Researcher: The nanobody covers the N-terminal loop and neighbouring helices of a HigA-family addiction module antidote protein from Azospirillum thermophilum.

The target is: MIGPNPPVHPGEILREEFLVPLNLTAYAVARDCHVPRTRIERLSRCEGPVTADTALRLGRYFGTGPEFWMNLQSLYDLAMAAQAATDIGAIAPRAA

The starting nanobody, numbered sequentially, is: EVQLVESGGGLVQAGGSLRLSCVASGITKHPPFAAWYRQPPGNERDWVATIFISKVYYADSVKGRFTVSRDNAKNTLYLQMNSLEPEDTATYYCWDLFFNIWGQGTLVTVSS

The two are predicted to dock like this:
Amino acid sequence: MIGPNPPVHPGEILREEFLVPLNLTAYAVARDCHVPRTRIERLSRCEGPVTADTALRLGRYFGTGPEFWMNLQSLYDLAMAAQAATDIGAIAPRAA
Amino acid sequence: EVQLVESGGGLVQAGGSLRLSCVASGITKHPPFAAWYRQPPGNERDWVATIFISKVYYADSVKGRFTVSRDNAKNTLYLQMNSLEPEDTATYYCWDLFFNIWGQGTLVTVSS
Repeated sequence: MIGPNPPVHPGEILREEFLVPLNLTAYAVARDCHVPRTRIERLSRCEGPVTADTALRLGRYFGTGPEFWMNLQSLYDLAMAAQAATDIGAIAPRAA
Repeated sequence: EVQLVESGGGLVQAGGSLRLSCVASGITKHPPFAAWYRQPPGNERDWVATIFISKVYYADSVKGRFTVSRDNAKNTLYLQMNSLEPEDTATYYCWDLFFNIWGQGTLVTVSS
């Protein structure tokens, strides 16, 4: 098992670990990150991925650095792909 | 040089308890996210728990028995393991999401 099941979307982390505790709206974050409001609103509803551009902006805004957001996205993508794929186990590892 | 060091493993009888520690050394700032994984003998590494700032997620097989906590002042992550079963026998690893690094592991053996 790669991680939490069901997989944790980066938008859930944005909402539950940043917006709610800091009493911030998606609107306020979007305004201060210089992006359209819908970008942060959709992300907070787990609609679509964190892009690198969004990771740079959120990383600076929240002080996490951009890699934090990209790592969350990568974990989510791997967990989702592992659930969808049925033949990964059939792949024989190449010898060291 | 950033390193994670697990400790607290050992031999314990079924029904017993252990507390594992993961100390982050070489870090001057706290990492926001961490996880525990375990690798049973002869098996693949399996997810145990993930801790975020305000939420903790647990694998179904450990929910209610294991508890993750963090002491930010000590840069230490804990895994409290209660009601241990032989199936919990594994090498336990901590993982830091931000630095994408693993500790060397600490062996837990649960005997009948």

What holds them together?

Modeller: All structures and binding outcomes here are computed, not measured in an assay. The binder's framework holds target Met1 to Pro4, CDR2 meets target Glu12, Ile13 and Glu17, and CDR1 and CDR3 converge on target Phe68. Each variant is compared with the template, the best design so far.

Researcher: What do F33Y, F52L, S54T and F98E do?

Modeller: Predicted affinity increases, making this the template. Binder Tyr33 trades target Ile13 for Leu72 and Leu75, keeping Phe68. The smaller Leu52 releases target Leu72, and Thr54 adds packing to its hydrogen bonds with target Glu17. Binder Glu98 leaves target Thr64 but gains a backbone bond to Asn71. No single swap can take the credit.

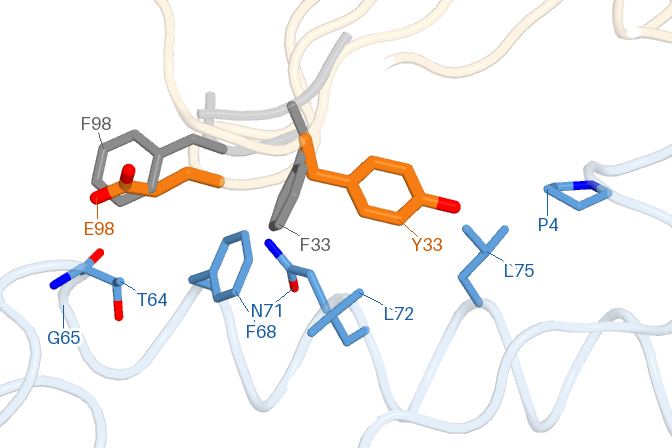
F33Y and F98E near target Phe68, Asn71 and Leu75, with old side chains gray, new ones orange and target residues blue. The close-ups each come from a single predicted structure, whose polar contacts are dashed; the text follows the consensus of the predictions, so the two can differ.

Researcher: And I53K with E98L?

Modeller: The calculation strongly disfavors them. Binder Lys53 adds charge without forming a salt bridge, while Leu98 keeps target Phe68 but loses the bond to Asn71. Binder Trp47 also stops packing on target Met1.

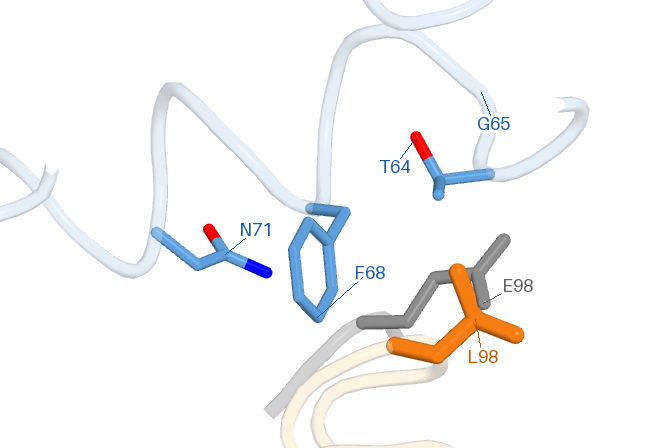
E98L near target Phe68 and Asn71.

Researcher: What about L52V, T54I, L97A and E98D?

Modeller: That variant ranks worse. Binder Val52 moves from target Glu17 to Phe68, and Ile54, lacking a hydroxyl, only grazes Glu17. Binder Ala97 gives up target Phe68, Asn71 and Leu72, a loss that Asp98's hydrogen bond to Asn71 apparently cannot offset.

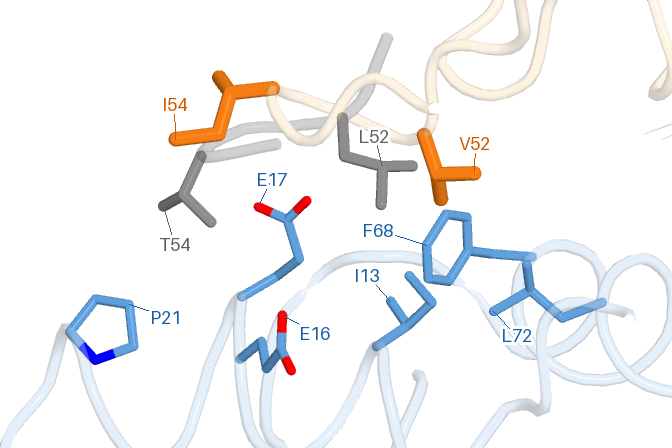
L52V and T54I near target Ile13 and Glu17.

Researcher: Suppose we combine P32L, I53F, T54S and Y57D?

Modeller: Predicted affinity decreases sharply, and no reliable binding arrangement emerges. Aspartate may be a poor substitute for binder Tyr57, whose ring covers nonpolar target Pro4 and Val8, but the cause is unresolved.

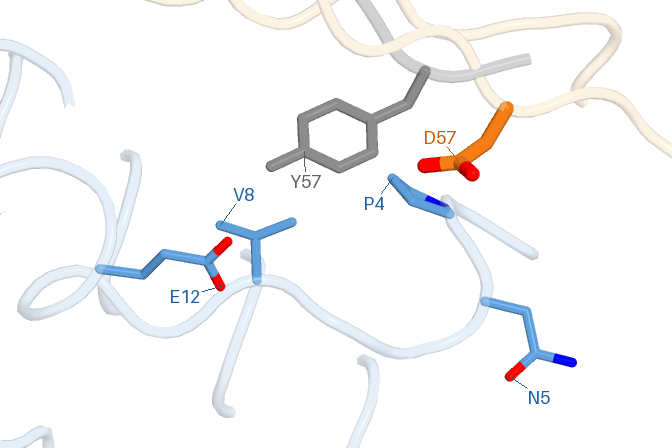
Y57D near target Pro4, Val8 and Glu12.

Researcher: How do Y33I and E98T fare?

Modeller: They rank far worse. Binder Ile33 reaches target Ile13 but loses Leu72 and Leu75, perhaps because it is shorter than tyrosine. Binder Thr98 retains target Phe68 without the Asn71 bond.

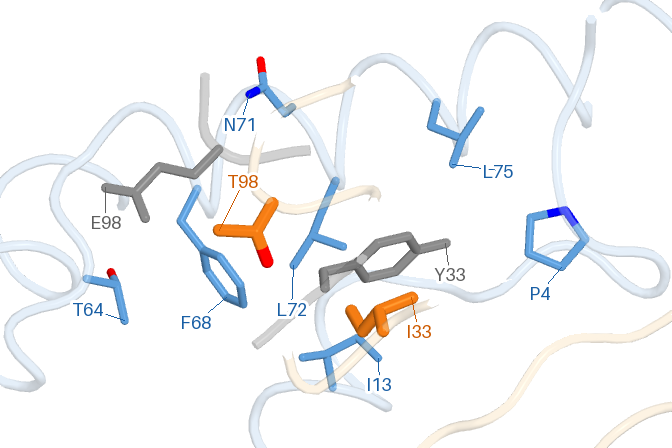
Y33I and E98T near target Ile13, Phe68 and Leu72.

Researcher: And T54E, K55L, L97R and E98Y?

Modeller: They are predicted to be highly deleterious, and the binder cannot be placed with confidence. Plausibly, binder Glu54 repels target Glu17 and Arg97 brings charge into a hydrophobic patch. Leucine also cannot form binder Lys55's salt bridge to target Glu12.

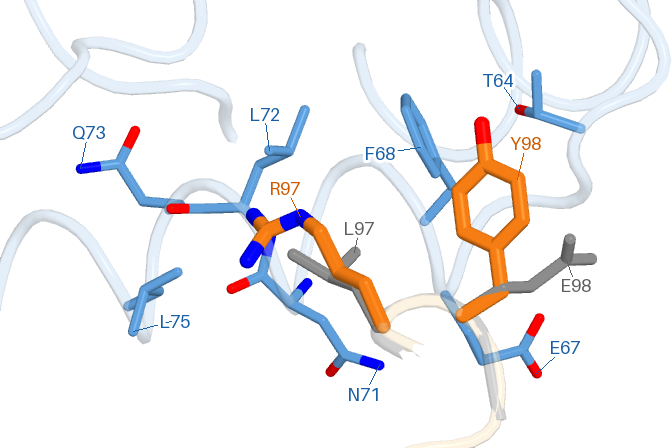
L97R and E98Y, laid onto the template's pose, near target Phe68 and Asn71.

Researcher: What happens with Y33Q and E98Y?

Modeller: The pair ranks much worse. Binder Tyr98 gains packing and a hydrogen bond with target Glu67, but polar Gln33 abandons target Leu72 and Leu75. Binder Leu97 also loses target Phe68, so lost hydrophobic contact may outweigh the new bond.

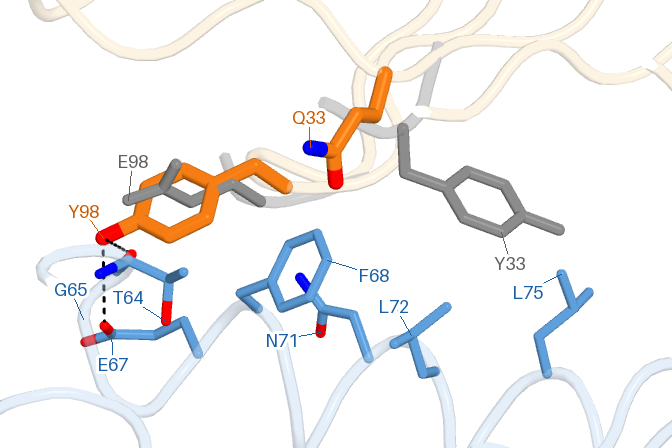
Y33Q and E98Y near target Glu67, Phe68 and Leu75.

Researcher: And Y33D with I53L?

Modeller: Predicted affinity decreases. Short, charged binder Asp33 scarcely reaches target Phe68 and loses both leucines. The binder shifts, and Leu53 rests against target Glu17 instead of bonding through its backbone.

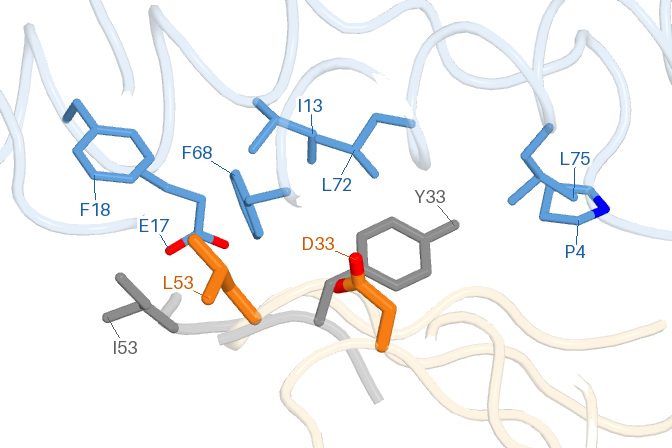
Y33D and I53L near target Glu17 and Phe68.

Researcher: What of L52S and Y57F?

Modeller: The calculation disfavors them. Binder Phe57 preserves the packing on target Pro4 and Val8. Binder Ser52 swaps packing on target Ile13 and Glu17 for a hydrogen bond to Glu17, possibly a poor trade, though the missing tyrosine hydroxyl could matter too.

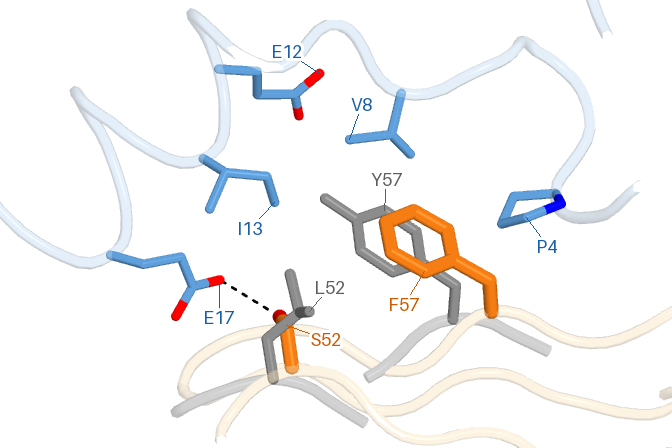
L52S and Y57F near target Pro4, Val8, Ile13 and Glu17.

Researcher: And L52P with Y57S?

Modeller: These rank far worse. Binder Pro52 and Ser57 merely brush target Glu17 and Pro4, respectively, seemingly too small to reach target Ile13 and Val8. Binder Lys55's salt bridge also disappears.

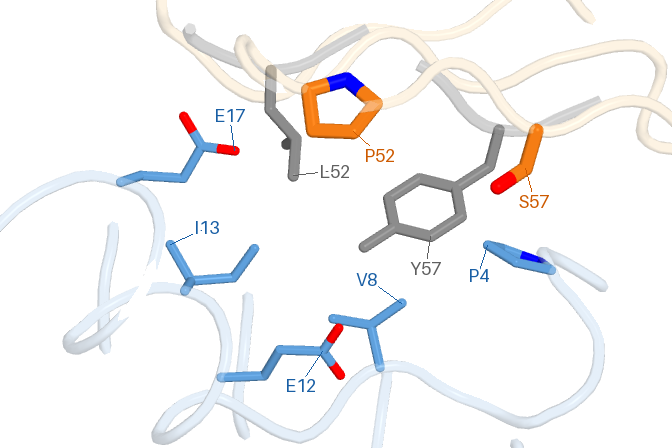
L52P and Y57S near target Pro4, Val8 and Ile13.

Researcher: How about T50W and L97Y?

Modeller: Predicted affinity decreases steeply. Binder Thr50 hardly met the target, whereas Trp50 contacts target Pro4, Val8, Leu72 and Leu75. Binder Tyr97 trades packing on target Asn71 and Leu72 for Leu75, and Tyr33 loses both leucines. The added bulk may simply displace better-fitting contacts.

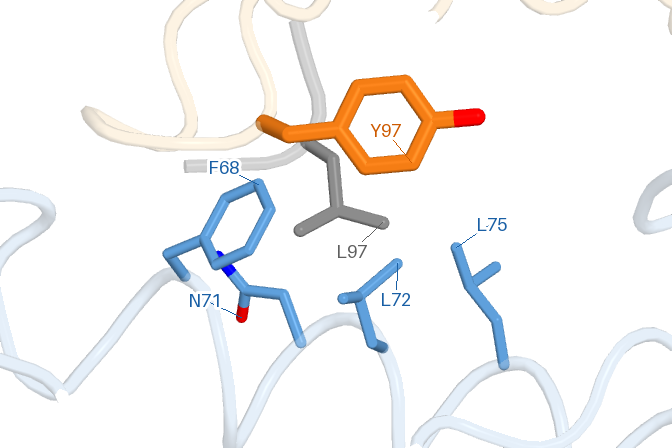
L97Y near target Phe68, Leu72 and Leu75.

Researcher: What do P32L and I53L do?

Modeller: They are predicted to be beneficial and become the template. Binder Pro32 touched only target Phe68, while the longer Leu32 also reaches Thr64, a plausible source of the gain. Binder Leu53 keeps the backbone bond to target Glu17. Both swaps appeared in losing variants, so their companions evidently matter.

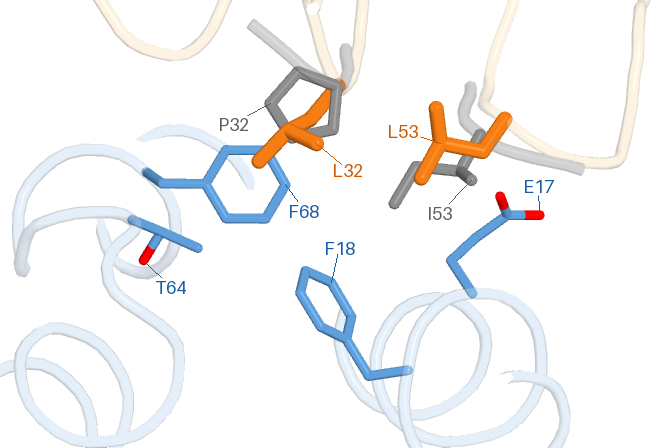
P32L and I53L near target Glu17, Thr64 and Phe68.

Researcher: And L97V with E98V?

Modeller: The calculation heavily disfavors them. The shorter binder Val97 touches only target Leu75, giving up Phe68, Asn71 and Leu72, and the binder shifts. Binder Val98 keeps target Phe68 and gains a backbone bond to Asn71, so that bond alone is apparently insufficient.

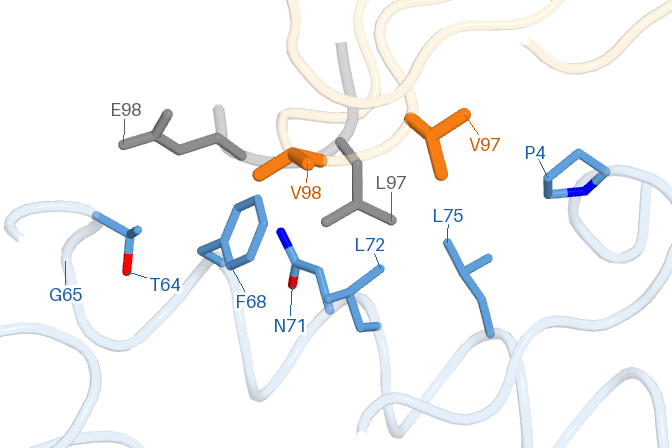
L97V and E98V near target Phe68, Asn71 and Leu75.

Researcher: What about L52I and Y57H?

Modeller: They rank much worse. Binder His57 still covers target Pro4 and Val8, but Ile52 leaves target Glu17 for Val8 and Ile13. Binder Leu53 loses its backbone bond to Glu17, suggesting that the altered branching reseats the loop.

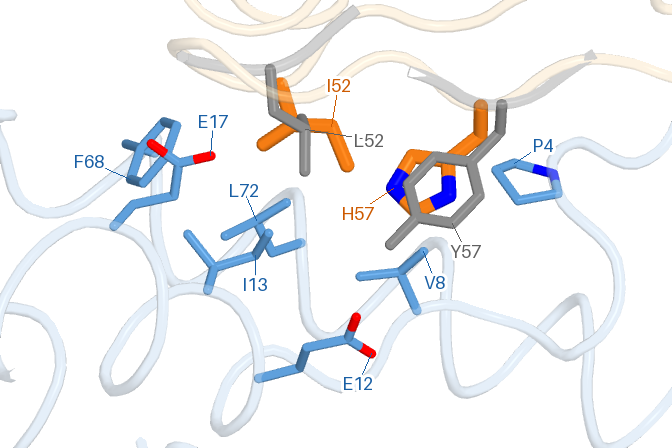
L52I and Y57H near target Val8, Ile13 and Glu17.

Researcher: And H30P with K55N?

Modeller: The calculation favors them, and they carry forward. Binder Asn55 forgoes lysine's salt bridge to target Glu12 and packing on Glu16, instead bonding to Glu17 through backbone and side chain, as an amide readily can. Binder position 30 makes no lasting contact either way, though proline might stiffen CDR1.

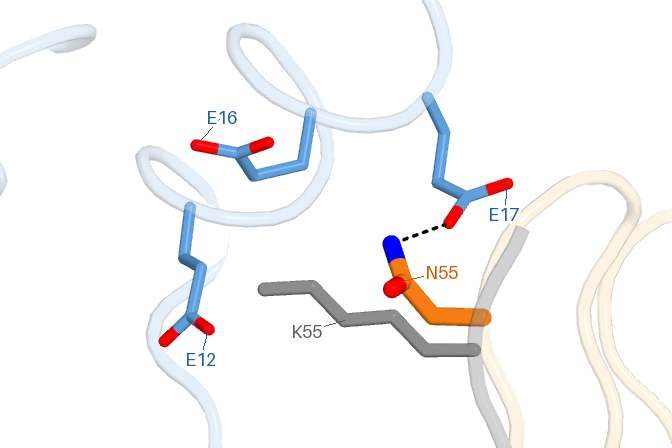
K55N near target Glu12, Glu16 and Glu17.

Researcher: How do Y33F, N55E, Y57F and L97F fare?

Modeller: They are predicted to be severely deleterious, leaving no dependable pose. Binder Glu55 may repel target Glu17, and Phe97 may crowd leucine's niche beside target Phe68, but neither effect is isolated.

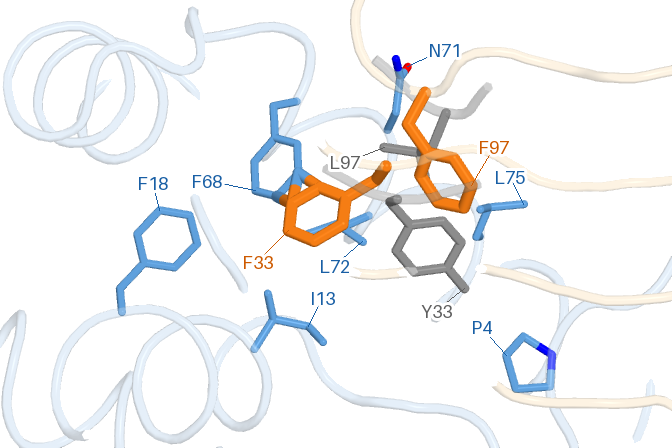
Y33F and L97F near target Phe68, Leu72 and Leu75.

Researcher: And L52A with L53F?

Modeller: Predicted affinity decreases greatly. Binder Ala52 loses target Ile13 and nearly loses Glu17. Binder Phe53 spreads over target Ile13, Glu17, Phe18 and Phe68, perhaps filling the vacancy, but its backbone bond goes, as do Leu32's contacts.

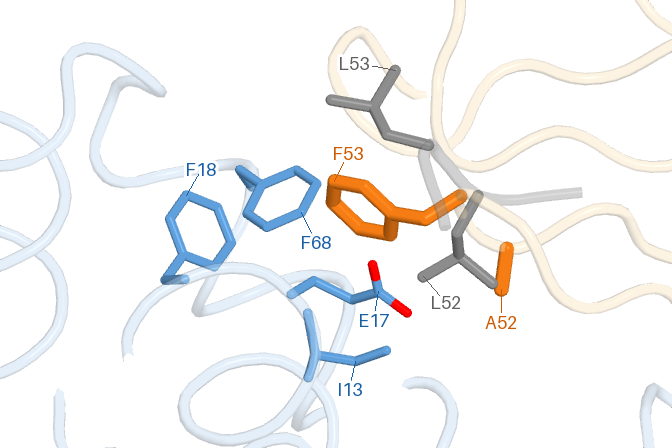
L52A and L53F near target Ile13, Glu17 and Phe18.

Researcher: What about K29E and L32F?

Modeller: That variant ranks far worse. Binder Glu29 cannot donate lysine's hydrogen bond to the target Gly63 backbone, and Phe32 loses target Thr64 and Phe68. This end of CDR1 seems to disengage.

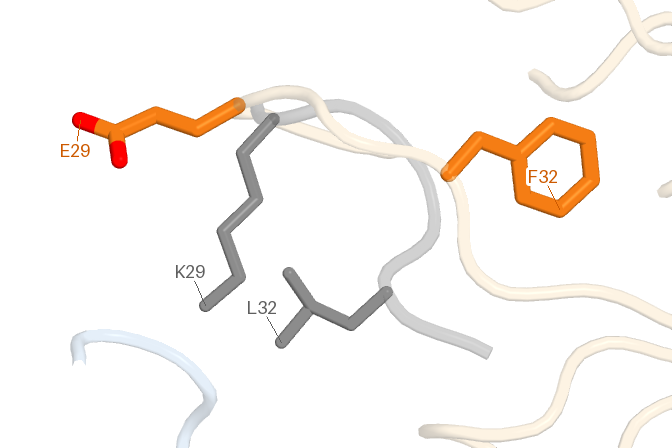
K29E and L32F, with the old binder laid onto the new pose and no target residue close enough to draw.

Researcher: And L53F with F99R?

Modeller: They rank better and become the template. With binder Leu52 present, Phe53 keeps the backbone bond to target Glu17. Binder position 99 has no stable contact before or after, so the contacts leave the gain unexplained.

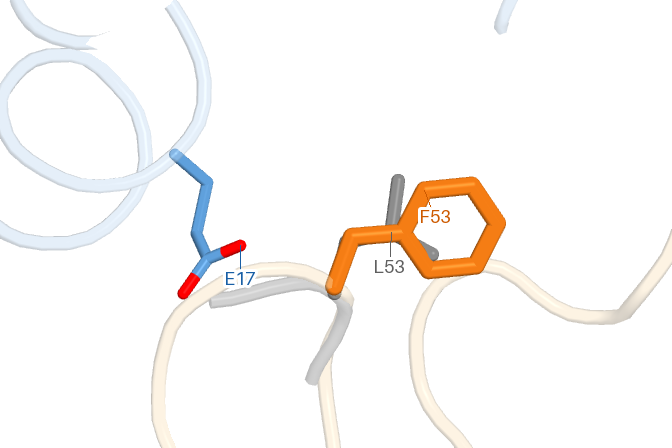
L53F near target Glu17.

Researcher: Which design comes out best overall?

Modeller: That last variant, which ranks far better than the start and has a confidently predicted interface. It carries H30P, P32L, F33Y, F52L, I53F, S54T, K55N, F98E and F99R.

Its sequence is: EVQLVESGGGLVQAGGSLRLSCVASGITKPPLYAAWYRQPPGNERDWVATILFTNVYYADSVKGRFTVSRDNAKNTLYLQMNSLEPEDTATYYCWDLERNIWGQGTLVTVSS

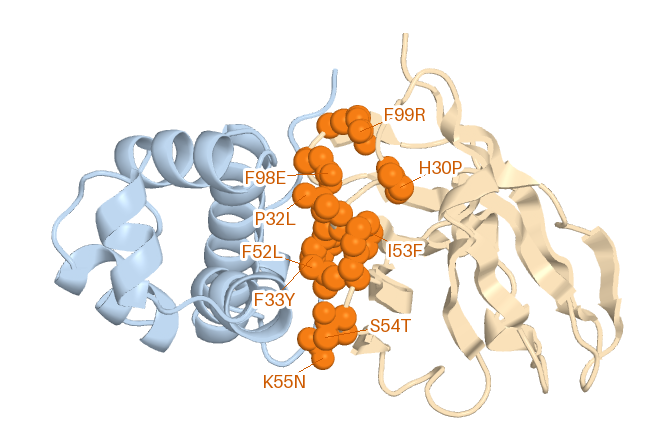
The final complex, with target pale blue, binder pale orange and side chains that differ from the start as orange spheres.

Researcher: So what does this target want from a binder?

Modeller: Since swaps came in groups, individual preferences are inferences. The predictions favor closely fitted packing around target Phe68, Leu72 and Leu75, supplied by binder Leu32, Tyr33 and Leu97, with Glu98 alongside. At target Glu17, they favor hydrogen bonds from binder position 53's backbone and from small, neutral donors, Thr54 and Asn55.

They also favor binder Leu52 against target Ile13 and Tyr57 over target Pro4 and Val8. Binder Tyr37, Asp46 and Trp47 hold the target's N-terminus, though they were never varied.

The predictions argue against shrinking binder positions 33, 52, 57 or 97, adding large rings at 32, 50 or 97, and placing acids at 54 or 55, beside target Glu17.